# Nanobody edits against a Dopa 4,5-dioxygenase family protein

The target was a Dopa 4,5-dioxygenase family protein from Alphaproteobacteria.

Target sequence: MACFSDYHAHVYFDPSETEEAGALCMRMRDELGVAMGRVHARPVGPHPRGSCQMTIPADRIGAAIAWMMENRGHFTIFCHGNSGNDLDDHTRHVMWLGDSEALNLAQFGSNQSKM

Starting nanobody, numbered sequentially along the chain: QVQLVESGGGLVQAGGSLRLSCAASGITFEKYAMAWYRQDPGKQRALVARIAVAGFADYDDSVKGRFTISRDNAKNTVHLQMNSLKPEDTAVYYCNARDSYTGYDYWGQGTQVTVSS

Structure prediction before any mutation:
């Protein structure tokens, strides 16, 4: 039973780290064949810092976790499953590589899907 | 100097098959994502198939089940097996290698595939 259609991994970074974080995400994209979003130098949505979203198909999540463990360095990565319930996906269906950080969850009070 | 040389294109009847090959030199091949793109007149190049460094393959929906991308790291080659060809598959096909650290794309010269009805 597949509870998640895919996963997001958000690489968090400070402004001075924007290029390095982008380079990490490009490596992940090309080494695993996963989709890379825009590199946001400022907080967007629920994210507490600059971020870049990686979208990971369910059949690649195992390889992606191993890759992130080996390669993330000092970057915190917030990973979550996508179930169709945004609040659950940002509170319950989560995995943190590095220290967890406070998310801005106010936008998820209506239980609407948002990616 | 990086070189990507395509071969295997040509004229084929609908329903037929072609196997495109791309020989790469001047790169550490096994560290590059490899892909095939197509270009129609007046349009941007469009992804047909990609094979990641780790070996995962992705396909445009229009070719799933008909085309197969593969790589041979010992021979520095990537292949596109094109089965059940349709006239709509007619295009110039380009080999692509992407440097995962810089994001830079290297391109071949292209090979023409023409599918007659």
């Amino acid at each position: 039973m597949a509870c998640f259609s895919d996963y997001h991994a958000h690489v968090y970074f400070d402004p001075s780290e924007t290029e390095e974080a982008g380079a990490l995400c490009m490596r992940m994209r090309d080494e695993l064949g996963v989709a890379m979003g825009r590199v946001h130098a400022r907080p967007v949505g629920p994210h507490p810092r600059g971020s870049c979203q990686m979208t990971i198909p369910a059949d690649r999540i195992g390889a992606a976790i191993a890759w992130m463990m080996e390669n993330r360095g000092h970057f915190t990565i917030f990973c979550h499953g996508n179930s169709g319930n945004d609040l659950d996906d940002h509170t319950r269906h989560v995995m943190w590589l590095g220290d967890s950080e406070a998310l801005n969850l106010a936008q998820f009070g209506s239980n609407q899907s948002k990616m | 100097q990086v070189q990507l040389v395509e071969s295997g294109g040509g004229l084929v009847q609908a329903g037929g098959s072609l196997r495109l090959s791309c020989a790469a030199s001047g790169i550490t091949f096994e560290k590059y994502a490899m892909a095939w793109y197509r270009q129609d007149p007046g349009k941007q190049r469009a992804l047909v198939a990609r094979i990641a460094v780790a070996g995962f393959a992705d396909y445009d929906d229009s070719v799933k089940g008909r085309f197969t991308i593969s790589r041979d790291n010992a021979k520095n080659t990537v292949h596109l097996q094109m089965n059940s060809l349709k006239p709509e598959d007619t295009a110039v096909y380009y080999c692509n290698a992407r440097d995962s650290y810089t994001g830079y794309d290297y391109w071949g010269q292209g090979t023409q595939v023409t599918v007659s009805s």

All structures here were modelled, and every effect on binding comes from a computed interface score rather than an experiment.

## Design 1: alanine 54 to tyrosine, serine 100 to methionine

In the binder's CDR2, Ala54 made a backbone-to-backbone hydrogen bond with target Glu31. Ser100, in CDR3, only grazed target Met26, Arg27, Asp30 and Glu31. Enlarging both was predicted to be severely damaging, and the starting nanobody remained the baseline. No reliable binding pose emerged. Crowding was plausible, but neither edit could be blamed individually.

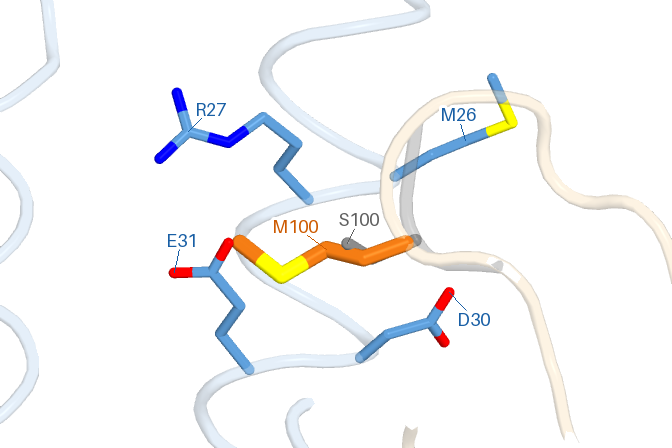
Serine 100 to methionine, laid onto the baseline pose near target Met26, Arg27, Asp30 and Glu31, with the old side chain gray, the new one orange and target residues blue. The close-ups each come from a single predicted structure, whose polar contacts are dashed; the discussion ignores those that don't recur across predictions.

## Design 2: alanine 54 to leucine

This edit changed only Ala54, whose contact was the backbone bond to target Glu31. The design outperformed the starting nanobody in silico and became the baseline. Leu54 kept the bond and also packed against target Glu31 and Leu32. Its longer nonpolar side chain probably covered helix surface that a methyl group could not reach.

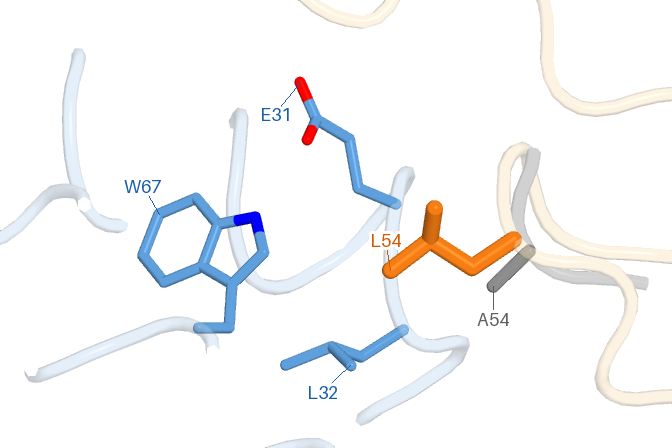
Alanine 54 to leucine, with target Glu31, Leu32 and Trp67.

## Design 3: tyrosine 101 to valine

Tyr101, in CDR3, lay against target Arg27 and hydrogen-bonded to it. Valine was predicted to be tolerated, with no real gain, so the baseline kept tyrosine. Val101 lost the Arg27 interactions and merely brushed target Met26, suggesting that those interactions contributed little overall.

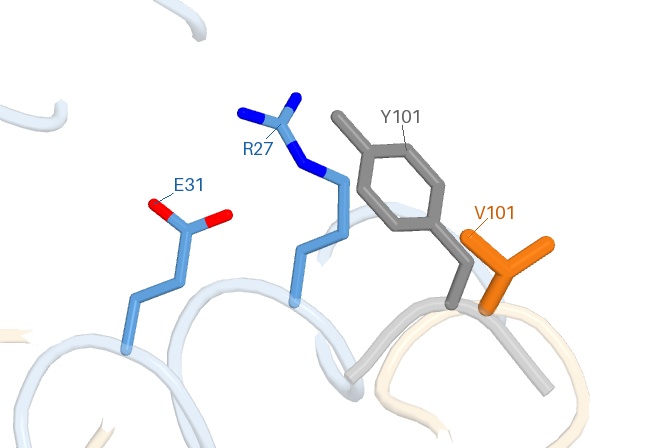
Tyrosine 101 to valine, with target Arg27 and Glu31.

## Design 4: serine 100 to lysine

In the baseline, the binder's Ser100 rested against target Asp30. The lysine design was far inferior by the score and was dropped. It could not be placed on the target with confidence. Although a positive charge might seem suited to target Asp30 and Glu31, the long side chain may have had too little room.

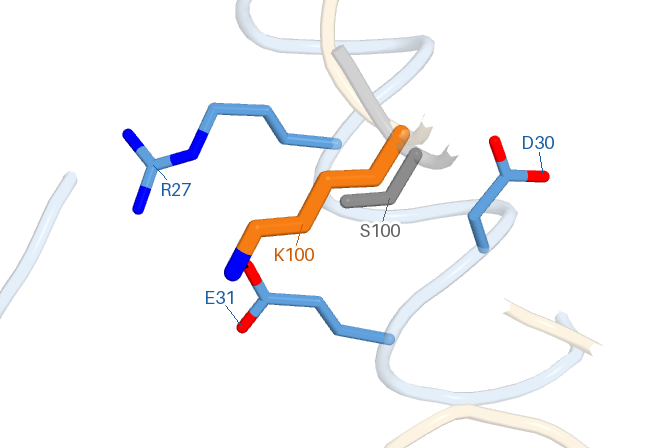
Serine 100 to lysine, with target Arg27, Asp30 and Glu31.

## Design 5: alanine 33 to isoleucine, arginine 98 to histidine

Ala33 in CDR1 and Arg98 in CDR3 both packed against target Asp30, and Arg98 also sat near the like-charged target Arg29. The pair underperformed the baseline in silico and was not kept.

Ile33 still touched Asp30, but His98 had no lasting contact. Elsewhere, binder Leu54 lost target Leu32 and Tyr101 lost target Arg27, while hydrogen bonds appeared from the Ala57 backbone to target Arg60 and from Ser100 to target Asp30. The binder seemed to have shifted, which either edit could have caused.

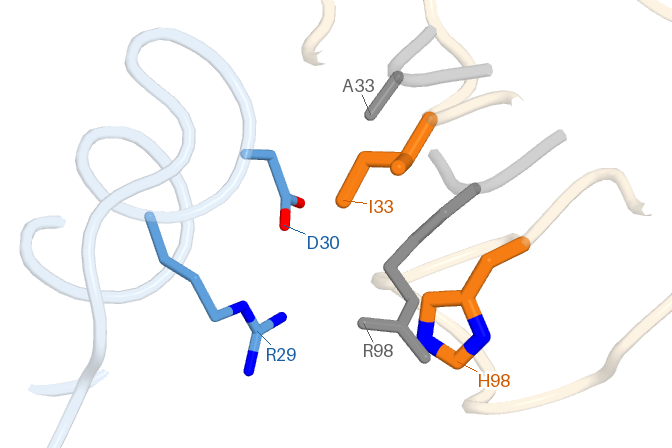
Arginine 98 to histidine and alanine 33 to isoleucine, with target Arg29 and Asp30.

## Design 6: valine 53 to threonine

Val53, in CDR2, bonded through its backbone to that of target Asp30 and packed against target Glu31. Threonine proved inferior by the score, so valine stayed. Thr53 retained the backbone bond but lost the packing. Because the two residues have nearly the same shape, the result suggested that a methyl suited this spot better than a hydroxyl.

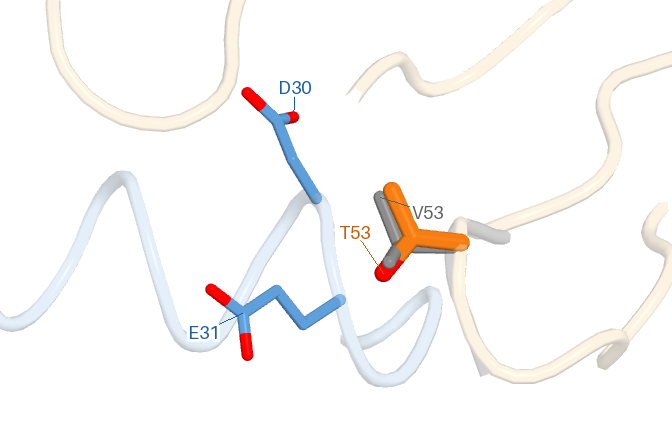
Valine 53 to threonine, with target Asp30 and Glu31.

## Design 7: alanine 57 to proline, aspartate 58 to asparagine

In CDR2, Ala57 hardly reached target Arg60, a loop residue with which Asp58 formed a salt bridge. Together the edits were predicted to be advantageous, and both entered the baseline.

The Pro57 backbone hydrogen-bonded to Arg60, while Asn58 bonded to Arg60 and to the backbone of target Gly33. An amide can donate as well as accept hydrogen bonds, which may have made up for the lost salt bridge, though the edits' shares were not separated. This model also showed binder Arg98 in a salt bridge with target Asp30, and Ser100 bonded to target Glu31.

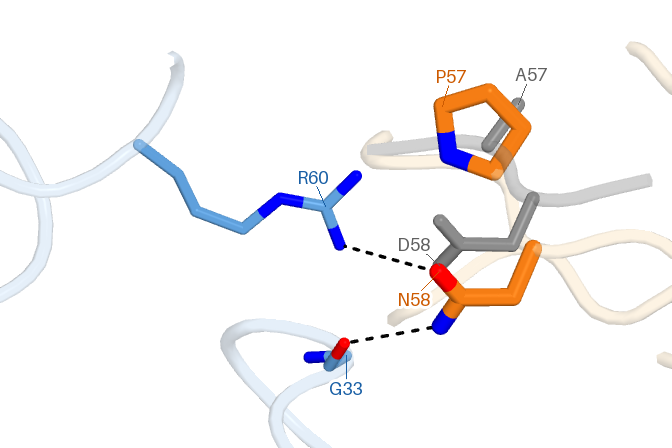
Aspartate 58 to asparagine and alanine 57 to proline, with target Gly33 and Arg60.

## Design 8: phenylalanine 56 to tyrosine

The ring of Phe56, in CDR2, nestled against target Leu32, Arg60 and Ala63. Adding a hydroxyl was predicted to be highly damaging, and the edit was discarded. Tyr56 still met Leu32 and Arg60 but no longer Ala63. A polar tip probably fitted poorly in this largely nonpolar patch and displaced the ring.

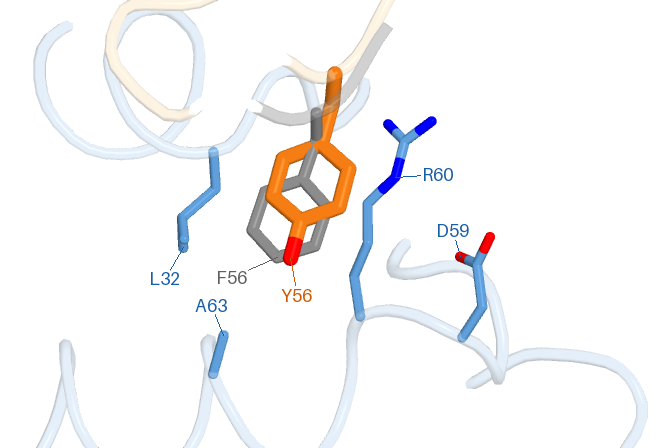
Phenylalanine 56 to tyrosine, with target Leu32, Asp59, Arg60 and Ala63.

## Design 9: valine 53 to arginine

Binder Val53 provided a backbone bond to target Asp30 and packing against target Glu31. With arginine, the design underperformed badly in silico, leaving the baseline unchanged. No dependable pose was found. Taken with the threonine result, this suggested a need for a compact nonpolar side chain, despite the acidic neighbours.

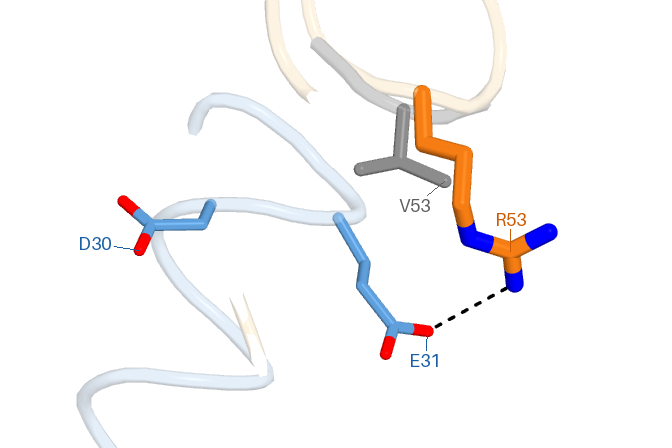
Valine 53 to arginine, with target Asp30 and Glu31.

## Design 10: leucine 54 to proline

The binder's Leu54 packed against target Glu31 and Leu32 and shared a backbone bond with Glu31. By the score, proline was greatly inferior, and leucine was retained. The model gave no trustworthy arrangement of the complex. Proline lacks a backbone NH and restricts the chain, so it may have disrupted the backbone pairing that both alanine and leucine allowed.

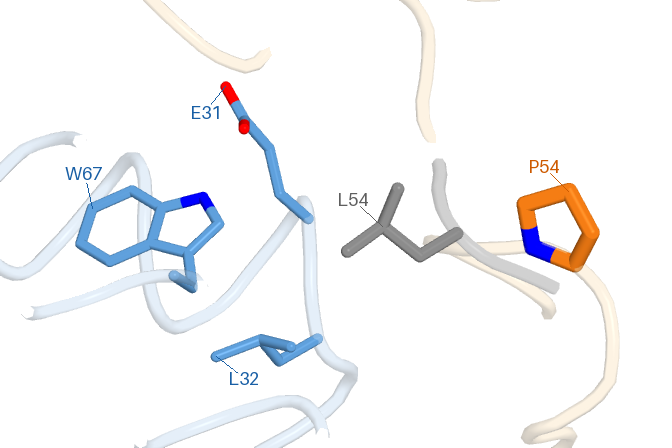
Leucine 54 to proline, laid onto the baseline pose near target Glu31, Leu32 and Trp67.

## Design 11: leucine 54 to arginine, arginine 98 to lysine

Binder Leu54 contacted target Glu31 and Leu32, while Arg98 packed and formed a salt bridge with target Asp30, close to target Arg29. The combination was predicted to be very damaging and was set aside. Its pose was uncertain. A charge at 54 could have spoiled nonpolar packing, or the shorter lysine could have missed Asp30, and this design could not distinguish the two.

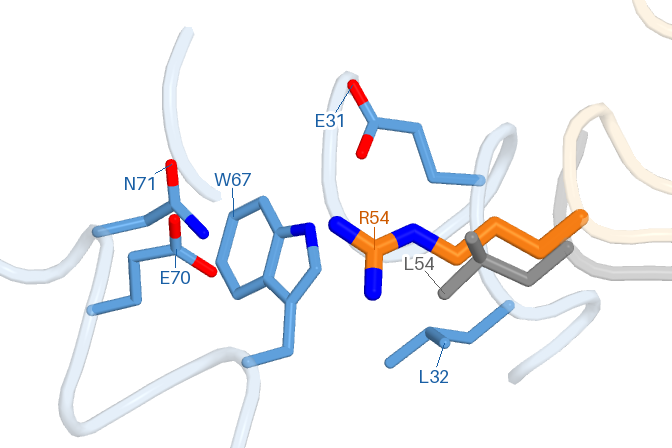
Leucine 54 to arginine, with target Glu31, Leu32, Trp67, Glu70 and Asn71.

## Design 12: serine 100 to aspartate

The binder's Ser100 was hydrogen-bonded to target Glu31. Aspartate underperformed by a wide margin in silico, so serine remained. The binder had no well-defined placement. Repulsion from target Asp30 and Glu31 was plausible, but lysine had also fared badly, so charge sign alone was an unlikely explanation for this position's preferences.

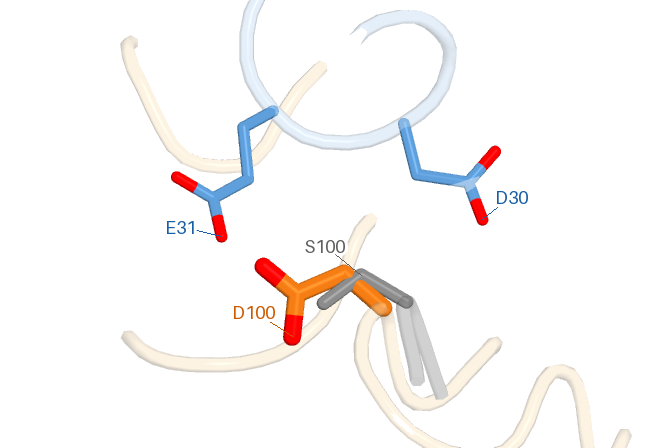
Serine 100 to aspartate, with target Asp30 and Glu31.

## Design 13: arginine 98 to phenylalanine

Binder Arg98 lay against target Asp30 in a salt bridge, with target Arg29 nearby. The phenylalanine design was much inferior by the score and was not carried forward. It yielded no convincing pose. An aromatic ring could not pair with the carboxylate, and that loss apparently outweighed any relief from repulsion by Arg29.

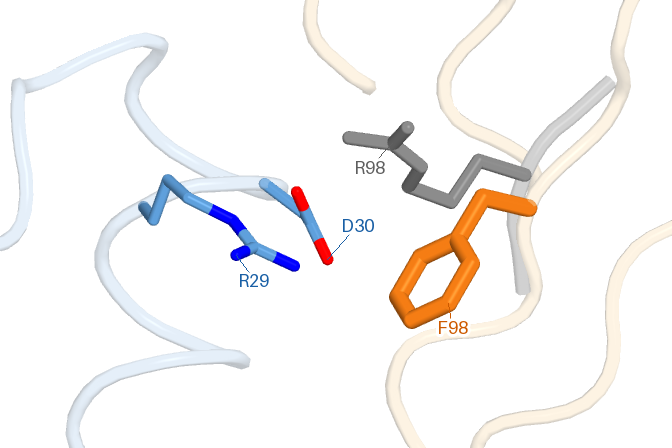
Arginine 98 to phenylalanine, with target Arg29 and Asp30.

## Design 14: leucine 54 to glutamate, tyrosine 101 to leucine

On the binder, Leu54 touched target Glu31 and Leu32, and Tyr101 packed and bonded with target Arg27. Heavy damage was predicted for this pair, and the baseline stood. No credible pose was obtained. Since valine had been tolerated at 101, suspicion fell more on placing a negative charge beside target Glu31, although neither edit was tested alone.

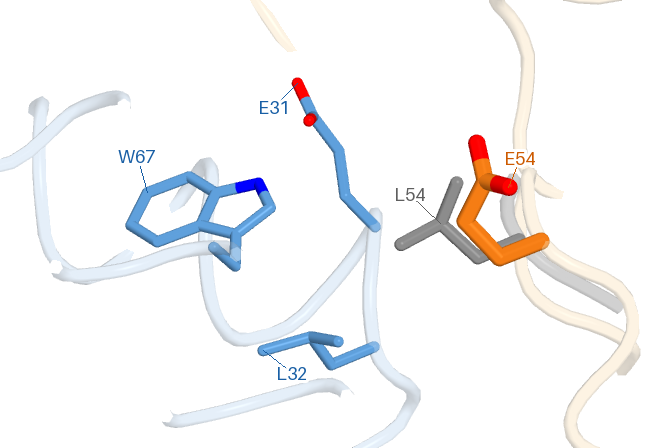
Leucine 54 to glutamate, laid onto the baseline pose near target Glu31, Leu32 and Trp67.

## Design 15: arginine 98 to asparagine

This edit replaced the binder arginine that paired with target Asp30 beside target Arg29. In silico, the design severely underperformed the baseline and was rejected. Its position on the target was unresolved. Asparagine is polar but short and neutral, so arginine's reach and charge probably mattered more than polarity alone.

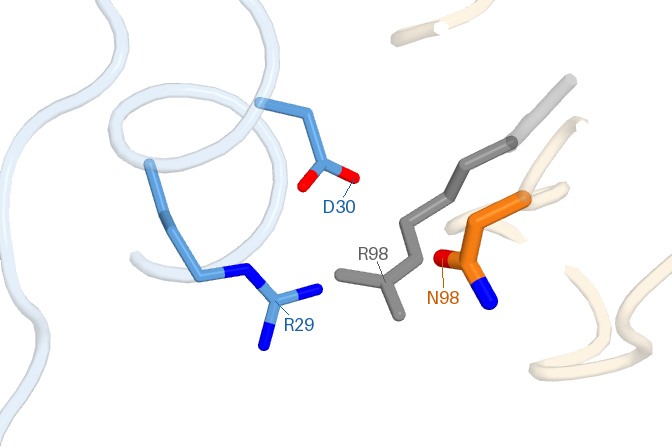
Arginine 98 to asparagine, with target Arg29 and Asp30.

## Design 16: leucine 54 to phenylalanine, serine 100 to tryptophan

Binder Leu54 sat against target Glu31 and Leu32, and Ser100 hydrogen-bonded to the same glutamate. The doubly aromatic design was far inferior by the score, and neither edit was kept. It lacked a reliable pose. Every other enlargement at 100 had also fared poorly, so tryptophan could have accounted for the result, leaving phenylalanine's own effect unknown.

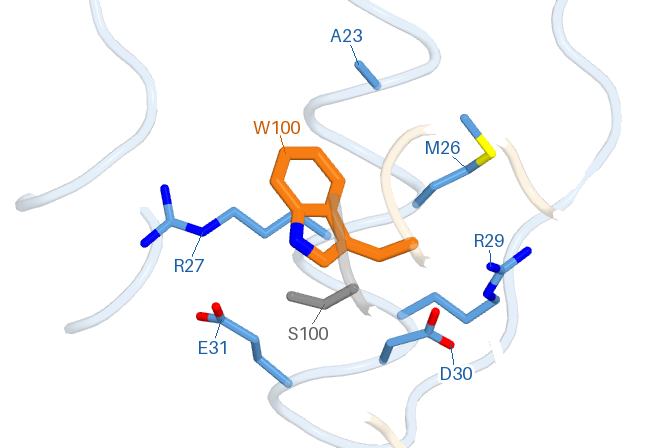
Serine 100 to tryptophan, with target Ala23, Met26, Arg27, Arg29, Asp30 and Glu31.

## Design 17: aspartate 105 to glutamate

Asp105, in CDR3, made no persistent contact with the target. The glutamate design outperformed the baseline in silico and replaced it. Glu105 made no persistent contact either. Elsewhere, binder Val53 gained packing against target Asp30, and Ser100 lost its bond to target Glu31. An indirect effect on loop shape was possible, but the contacts did not explain the gain.

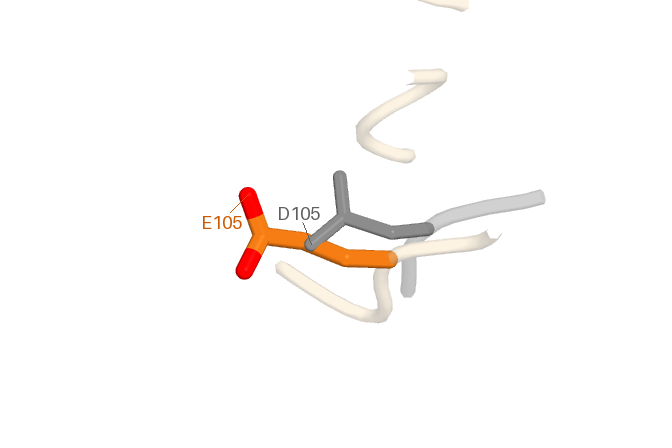
Aspartate 105 to glutamate, with no target residue close enough to be drawn.

## Design 18: proline 57 to serine

The backbone of binder Pro57 hydrogen-bonded to target Arg60. Serine was predicted to be tolerated, leaving the score about level, and the baseline kept proline. Ser57 made the same backbone bond, which suggested that the proline ring was not essential.

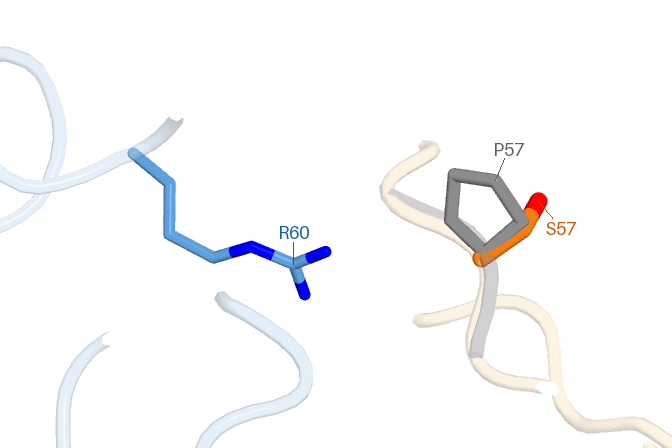
Proline 57 to serine, with target Arg60.

## The resulting nanobody

Design 17 was the best overall. It carried alanine 54 to leucine, alanine 57 to proline, aspartate 58 to asparagine and aspartate 105 to glutamate. It was far superior to the starting nanobody by the score, and its interface was predicted with confidence.

Final sequence: QVQLVESGGGLVQAGGSLRLSCAASGITFEKYAMAWYRQDPGKQRALVARIAVLGFPNYDDSVKGRFTISRDNAKNTVHLQMNSLKPEDTAVYYCNARDSYTGYEYWGQGTQVTVSS

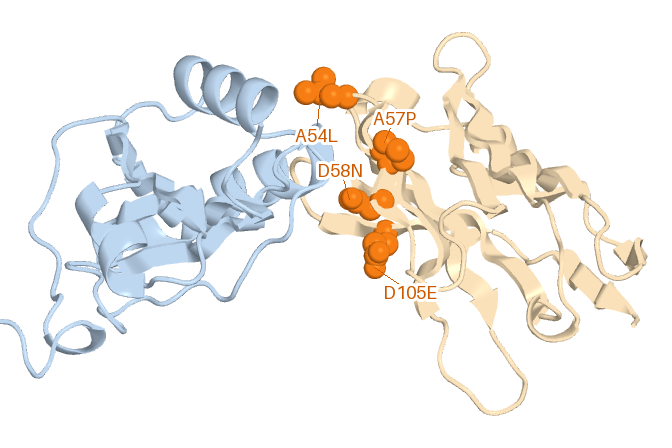
The whole final complex, with the target pale blue, the binder pale orange and the side chains that differ from the start as orange spheres.

## What the predictions favored on this target

The modelled interface centred on the target's helical stretch from Arg27 to Leu32, together with Gly33, Arg60 and Ala63. CDR2 supplied much of it, with binder positions 53 and 54 bonding to the backbone of target Asp30 and Glu31. The predictions favored compact, nonpolar valine at 53 over threonine or arginine. At 54 they favored leucine over alanine and strongly disfavored proline. Charged and aromatic residues there appeared only in poorly performing pairs.

Binder Phe56, along with Ala52, covered target Leu32, and the models disfavored even an added hydroxyl on its ring. Asparagine at 58, introduced with proline at 57, linked target Gly33 and Arg60. Position 57 acted through its backbone and accepted either proline or serine.

Near target Asp30, where binder Ala33 also packed, the predictions favored arginine at 98 for its salt bridge and a small, neutral serine at 100. Every design that replaced either one lost ground. Binder position 101 tolerated valine in place of tyrosine, and glutamate at 105 was favored for unclear reasons. Above all, the predictions argued against adding charge or bulk at 53 and 100, even where the charge looked complementary to the target.